# Editing a minibinder against an archaeal tRNA-splicing endonuclease

Target, tRNA-splicing endonuclease from Euryarchaeota (possibly a single domain): MFSATLVENRMIIDDSDAVSKIHRKRGFGELIDKKLYLTFVEGIYLSERGMIKVISEDKEITFEELLKIGTVEENILAKYIVFKDLKEKGYHVKTAFKYGCAFRVYRGSVEEEHADYIIDVFMEGDKIDANILAAHVRIAHSVKKDMVFAFVDTDNDITYYLVKRVTF

Starting binder, 82 residues: MAKKKTPSVKKKKEPVTVEYEGDDDGESEPYDLPAYFKAVLSGELKDSKLPPPKGKKAKKTETFEVVLVEMLSEEEVEELEQ

Predicted structure:
Amino acid sequence: MFSATLVENRMIIDDSDAVSKIHRKRGFGELIDKKLYLTFVEGIYLSERGMIKVISEDKEITFEELLKIGTVEENILAKYIVFKDLKEKGYHVKTAFKYGCAFRVYRGSVEEEHADYIIDVFMEGDKIDANILAAHVRIAHSVKKDMVFAFVDTDNDITYYLVKRVTF
Amino acid sequence: MAKKKTPSVKKKKEPVTVEYEGDDDGESEPYDLPAYFKAVLSGELKDSKLPPPKGKKAKKTETFEVVLVEMLSEEEVEELEQ
Repeated sequence: MFSATLVENRMIIDDSDAVSKIHRKRGFGELIDKKLYLTFVEGIYLSERGMIKVISEDKEITFEELLKIGTVEENILAKYIVFKDLKEKGYHVKTAFKYGCAFRVYRGSVEEEHADYIIDVFMEGDKIDANILAAHVRIAHSVKKDMVFAFVDTDNDITYYLVKRVTF
Repeated sequence: MAKKKTPSVKKKKEPVTVEYEGDDDGESEPYDLPAYFKAVLSGELKDSKLPPPKGKKAKKTETFEVVLVEMLSEEEVEELEQ
């Protein structure tokens, strides 16, 4: 079990064994200056599984407390549910911040053999601007990836829609 | 021969096309997109446009294909390939 320090919106692990076991083996986080940086979704996932303990202001917090803190991120519960589903299905799940979307997902290290997806995540009942849907589909098309919209209902069930731009 | 790219999704229903008519810089009302996709895919909603057309002002329309899918696990992909 590794200790992770919560700083603003990241959990930071300064431990070379965590880099090997969490980052390299399991594909979590981003390595910056030999430190492992986790998003809220990643930290919540790893904390729930007992792989990390999160320290905030010199105090250990539970994954439930981390989830509450993570609500500063829009749709954090829905994102966590989708992240968990995809990780358990064997996907690598990375942030898609540069696309304005929740995740970029792909399977395994042999990416040429598997399709890449950009996924945006919403709760059922969220109201979404149609212009945002179109913009995200166009972005995915421009980088030759498929666009997926994931909707999480109140029972935590996920509905996935693949949306493609049709050209003549 | 180059390897075929293996799909990681399975279509659960027939795809449906929707037309988008608008510009990216215009104001639009937020939309209940999950309810919209359900209605379009079930056939309850026939004239599926996003957002509604603006009068006679000419705009390039875009057509999107929407399909309900299942994101497959690695084991499920292997079973389909056998």

In the starting model, binder residues 63 to 69 paired with the target's edge strand, from Tyr160 to Val166. The binder's first helix covered a hydrophobic surface formed by target Ile128, Leu133, Phe151 and Tyr161, while its N-terminal stretch and Met71 lay against target Tyr91 and Tyr117.

All structures and effects here come from a prediction model, and real binding may differ. Edited positions belong to the binder, and each design was made from and compared with the template, the best sequence up to that point.

## Ser8 to Asn, Ser73 to Thr

Ser8 hydrogen-bonded through its backbone to target Tyr91 and Tyr117, and Ser73 touched target Lys89. The design was a comparable predicted binder, so the template stayed. Thr73 kept its contact, while Asn8 only grazed the tyrosines, suggesting those hydrogen bonds were dispensable here.

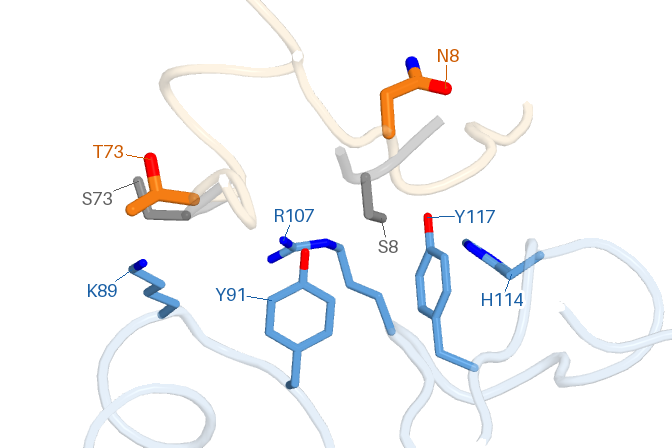
Ser8 to Asn and Ser73 to Thr near target Lys89, Tyr91 and Tyr117, with old side chains gray, new ones orange and target residues blue. Here and below, any dashes link polar atoms that lie close in one sampled model; some don't hold up in repeat predictions, and the text doesn't count them.

## Lys5 to Glu, Thr6 to Met, Ser8 to Asp, Phe37 to Arg

Lys5 lay against target His114 and Ala115, Thr6 bonded to the backbone of Glu113, and Ser8 met the tyrosines. Phe37 covered target Leu133, Phe151 and Tyr161.

The result was a poorer predicted binder and was dropped. The pose shifted: Glu5 and Met6 left their old partners, Asp8 formed a salt bridge with target Arg107, and Arg37 formed one with target Glu30. Replacing a ring with a charge on a hydrophobic surface was a plausible cause, though not an isolated one.

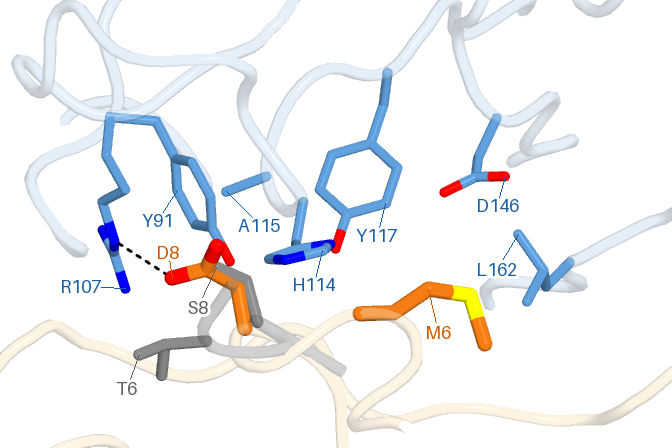
Ser8 to Asp and Thr6 to Met, with target Tyr91, Arg107, Tyr117 and Leu162.

## Phe64 to Leu

Phe64 sat among target Leu133, Ala134, Val137, Val163 and Arg165. Leucine made neither a better nor a poorer predicted binder and was not kept. It lost Ala134 and Val137 but reached the others, so a smaller hydrophobic side chain apparently sufficed.

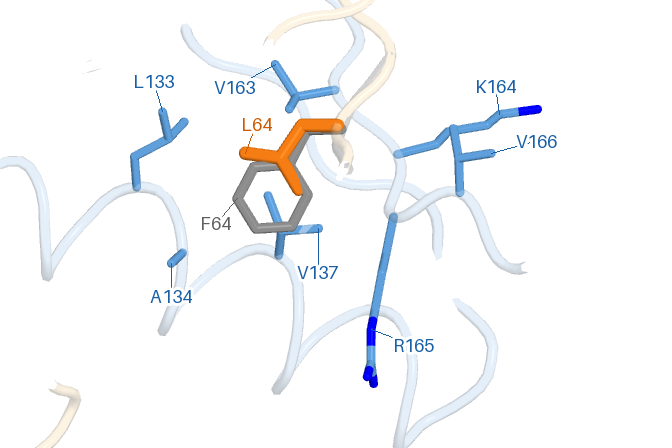
Phe64 to Leu beside target Leu133, Val137, Val163 and Arg165.

## Tyr31 to Phe

Tyr31 made a backbone hydrogen bond with target Ile128. This edit gave a better predicted binder, which became the template. Phe31 kept the bond and also nestled against target Ile128 and Ala130. Without its hydroxyl, the ring probably suited these nonpolar neighbors better.

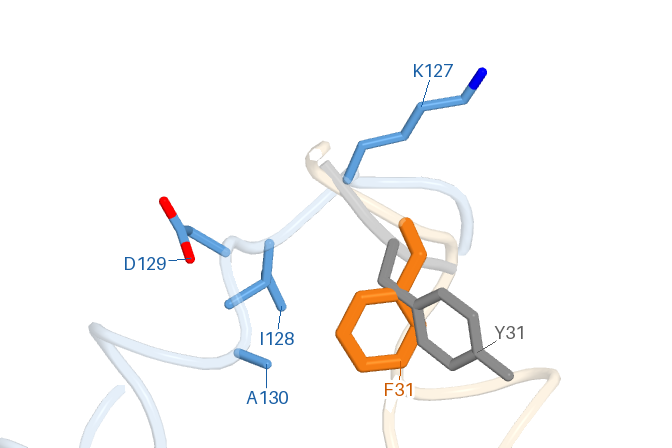
Tyr31 to Phe beside target Ile128 and Ala130.

## Ser28 to Phe, Phe31 to Tyr, Lys60 to Trp, Thr63 to Phe

Ser28 hydrogen-bonded to target Asp129 and Ala130, and Phe31 touched Ile128 and Ala130. Lys60 sat near the like charge of target Arg138, while Thr63 met Val166 and Phe168.

As a predicted binder the design was level with the template, which stayed. Tyr31 lost the ring contacts, and Phe28 traded hydrogen bonds for contact with target residues 129 to 131. Trp60 only brushed Arg138, and Phe63 kept its strand pairing. Gains and losses may have cancelled.

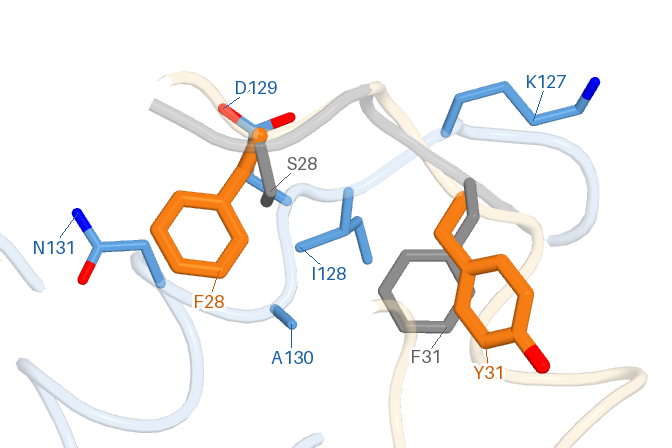
Phe31 to Tyr and Ser28 to Phe along target Lys127 to Asn131.

## Met71 to Phe

Met71 occupied a pocket lined by target Leu86, Tyr91, Tyr117 and Tyr160. The swap produced an equivalent predicted binder and was set aside. Phe71 reached further, to target Ile119 and Val148, but methionine seemingly filled the pocket well enough.

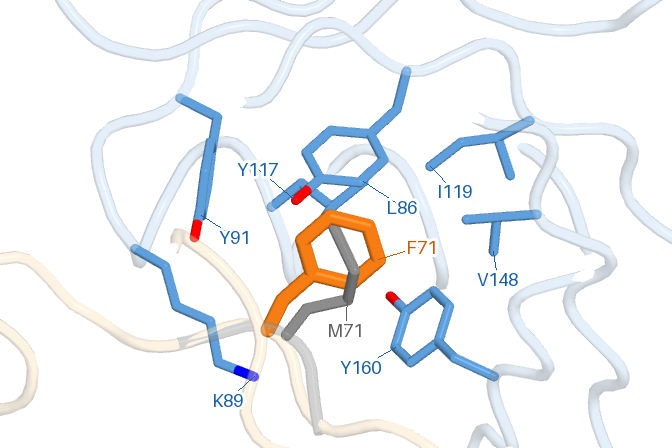
Met71 to Phe among target Leu86, Tyr91, Tyr117, Ile119, Val148 and Tyr160.

## Lys4 to Arg, Leu50 to Asp

Lys4 only skimmed target Glu113, as Leu50 did Ala130 and Leu133. The pair made a far poorer predicted binder and was discarded. Neither new residue held a lasting target contact, and binder Tyr20 and Phe31 lost some packing. These contacts hardly explain so large a drop; perhaps aspartate disturbed the binder's own hydrophobic packing.

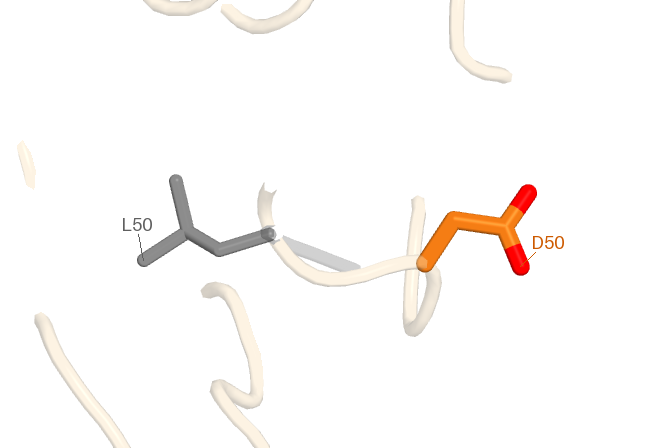
Leu50 to Asp, with the old binder laid onto the new pose and no target residue close enough to draw.

## Leu50 to Met

Leu50 again began at the fringe of target Ala130 and Leu133. Methionine yielded a similar predicted binder, leaving the template unchanged. Met50 made fuller contact with both, while binder Phe31 slipped off target Ile128. Its tolerance fitted the idea that this position prefers a hydrophobic residue.

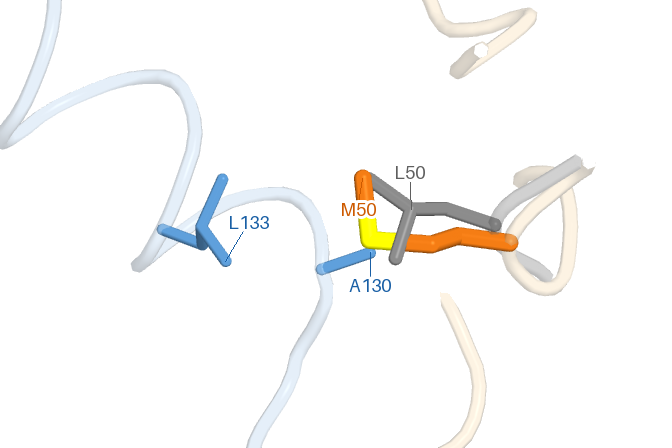
Leu50 to Met beside target Ala130 and Leu133.

## Thr63 to Lys, Met71 to Phe

Thr63 touched target Val166 and Phe168, and Met71 sat in its tyrosine-lined pocket. The design was no better or poorer a predicted binder and was not adopted. Phe71 again reached Ile119 and Val148. Lys63 lost Phe168 but retained the backbone bond to Val166, probably this position's main contribution.

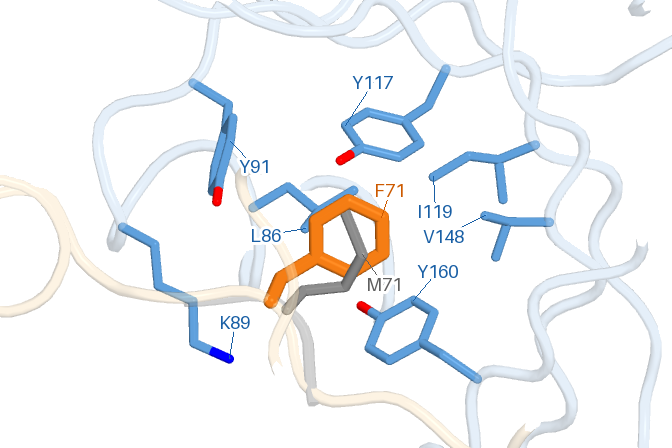
Met71 to Phe in the pocket of target Leu86, Tyr91, Tyr117 and Tyr160.

## Leu41 to Ile, Met71 to Gln

Leu41 rested on target Tyr161, and Met71 filled the pocket by Leu86 and Tyr160. A poorer predicted binder resulted, so the template stayed. Ile41 kept its contact, but Gln71 found no stable partner, and binder Lys5 and Thr6 lost contacts with target residues 113 to 115. A polar amide likely suited the hydrophobic pocket badly.

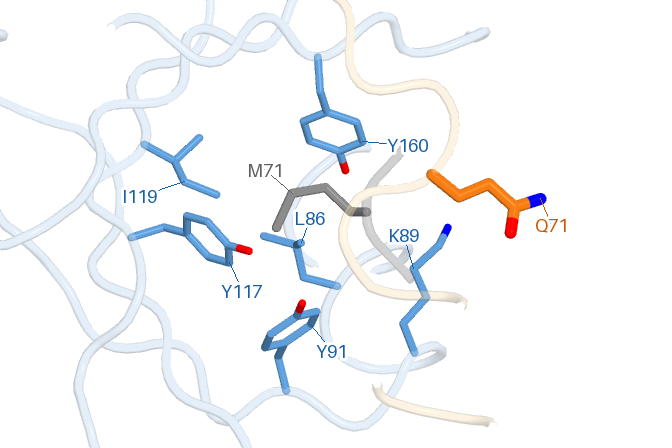
Met71 to Gln near target Leu86, Tyr91, Tyr117 and Tyr160.

## Glu62 to Asn, Val67 to Ala

Glu62 formed salt bridges with target Arg138 and Arg165. Val67 touched target Leu162 and paired with its backbone.

Together the edits made a better predicted binder and were carried forward. Asn62 hydrogen-bonded to Arg165, and Ala67 kept only the backbone bond. Meanwhile, binder Asp24 settled against target Ala134, Ala135 and Arg138. That closer fit may explain the gain, but neither edit can be credited alone.

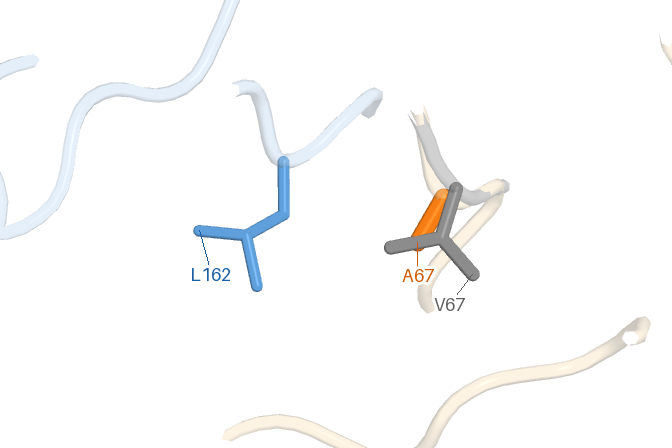
Val67 to Ala beside target Leu162.

## Glu74 to Tyr

Glu74 made a backbone hydrogen bond with target Lys89. With tyrosine, the design was much the same as a predicted binder and was not retained. The bond survived and the ring gained no contact, so this side chain seemed to matter little.

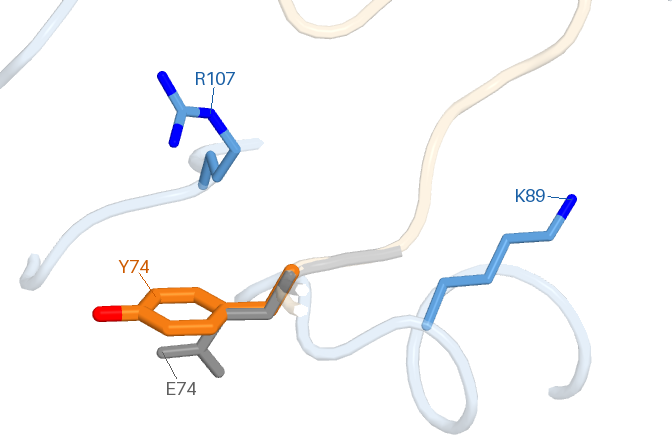
Glu74 to Tyr near target Lys89 and Arg107.

## Tyr20 to Val, Asp23 to Ser, Lys60 to Gln, Phe64 to Ala

Tyr20 covered target Ala130, Asn131 and Ala134, and Phe64 sat between that helix and the edge strand. Asp23 grazed target Asn131, while Lys60 had no regular partner.

This was a much poorer predicted binder and was rejected. Val20 touched Leu133 and Ala134, but Ala64 scarcely reached its surroundings, and Ser23 and Gln60 stayed peripheral. Removing both rings probably left the target helix poorly covered.

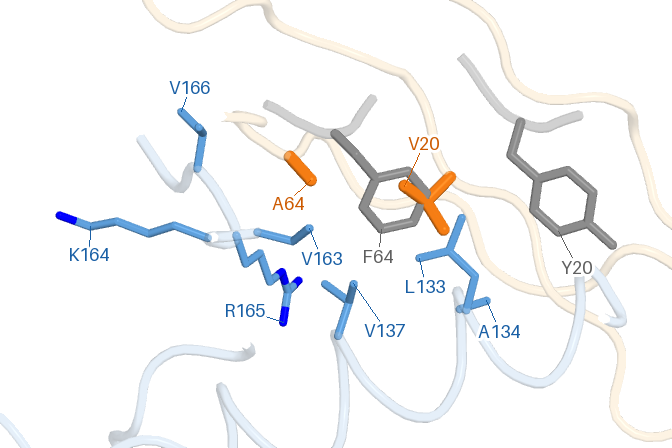
Phe64 to Ala and Tyr20 to Val, with target Leu133, Ala134, Val137 and Val163.

## Ser8 to Leu, Pro34 to Leu, Phe64 to Tyr, Met71 to Phe

Ser8 lay against target Tyr91 and Tyr117, and Pro34 touched Phe151. Phe64 sat by target Leu133 and Val163, and Met71 by Leu86 and Tyr160.

The combination was a better predicted binder and became the template. Leu8 added target Arg107 and His114, Leu34 added Glu124 and Tyr161, and Phe71 added Ile119 and Val148. Tyr64 kept the same neighbors. Broader hydrophobic coverage was the likely reason, although Phe71 alone had made no difference earlier.

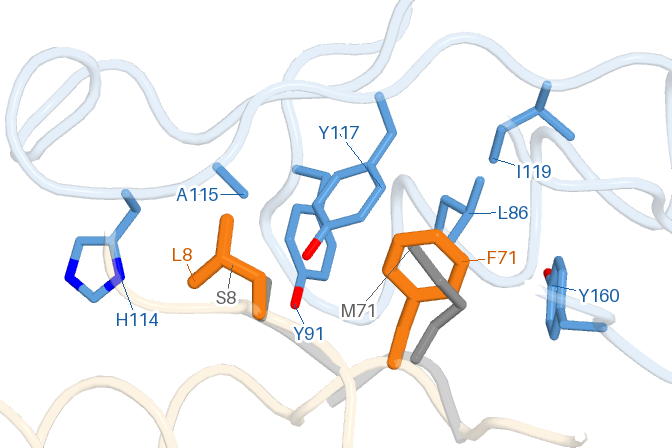
Met71 to Phe and Ser8 to Leu around target Tyr91, His114, Tyr117 and Ile119.

## Leu8 to Glu, Tyr20 to Asn

Leu8 touched target Tyr91, Arg107, His114 and Tyr117, while Tyr20 covered Ala130, Asn131 and Ala134. These edits gave a far poorer predicted binder and were dropped.

Glu8 gained a salt bridge to Arg107 and hydrogen bonds to Tyr91 and His114, but binder Lys5 and Thr6 lost nearby contacts. Asn20 only brushed target Leu133. The new polar bonds apparently could not replace the lost packing, though either edit might have dominated.

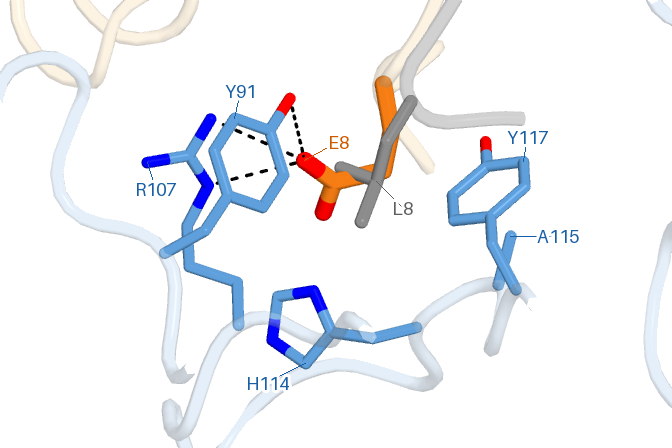
Leu8 to Glu among target Tyr91, Arg107, His114 and Tyr117.

## Glu81 to Met

Glu81, near the binder's C-terminus, touched target Val110. The edit left an equally good predicted binder and was not kept. Met81 only skimmed target His114, consistent with a peripheral role.

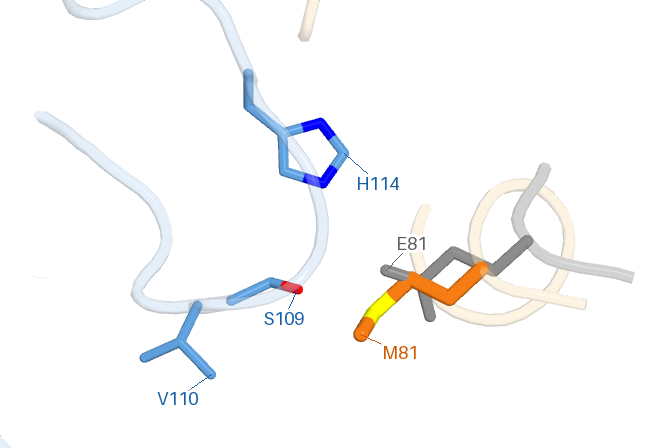
Glu81 to Met near target Val110 and His114.

## Leu34 to Asn, Thr63 to Lys

Leu34 touched target Glu124, Phe151 and Tyr161, and Thr63 met Val166 and Phe168. The design matched the template as a predicted binder and did not replace it. Asn34 kept both aromatic contacts and hydrogen-bonded to Tyr161, which may have offset its lower hydrophobicity. Lys63 retained only its backbone bond.

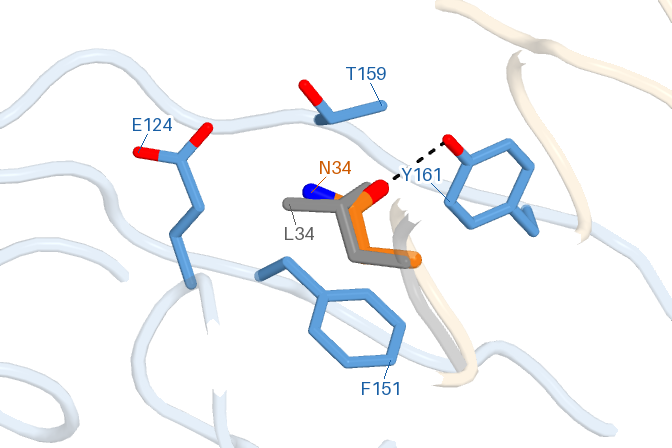
Leu34 to Asn beside target Glu124, Phe151 and Tyr161.

## The final design

The overall best carried Leu8, Phe31, Leu34, Asn62, Tyr64, Ala67 and Phe71. It was a far better predicted binder than the start, with a confidently modelled interface.

Final sequence: MAKKKTPLVKKKKEPVTVEYEGDDDGESEPFDLLAYFKAVLSGELKDSKLPPPKGKKAKKTNTYEVALVEFLSEEEVEELEQ

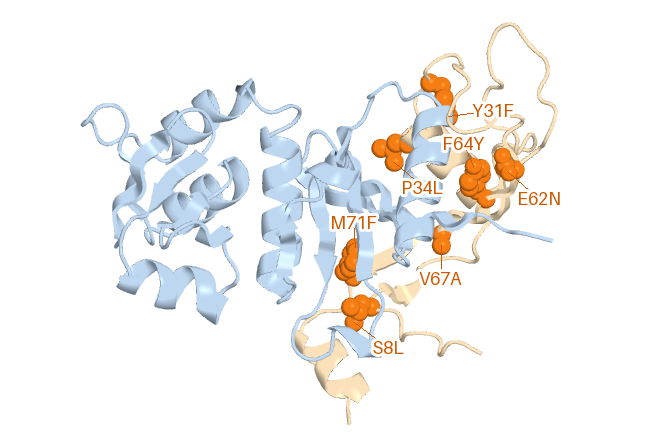
The final complex, with the target pale blue, the binder pale orange and side chains that differ from the start as orange spheres.

## What this target wants

The predictions favor a binder strand paired with target Tyr160 to Val166, flanked by hydrophobic side chains. Along that strand, binder position 64 accepted Phe, Leu or Tyr, and position 71 accepted Met or Phe. Positions 63 and 67 seemed to contribute mainly through their backbones.

Elsewhere on the binder, the models favor Phe31 against target Ile128 and Ala130, and support keeping Tyr20 over the target helix and Leu33 and Phe37 against Leu133 and Phe151. Leu8 suited the target's tyrosines, position 34 tolerated Leu or Asn, and position 50 appeared best left hydrophobic.

The predictions argue against smaller replacements for Tyr20, alanine at 64, glutamine at 71, and the charges tried at 8, 37 and 50. Each appeared only alongside other edits, so these warnings are inferences. New salt bridges did not rescue designs that gave up hydrophobic packing.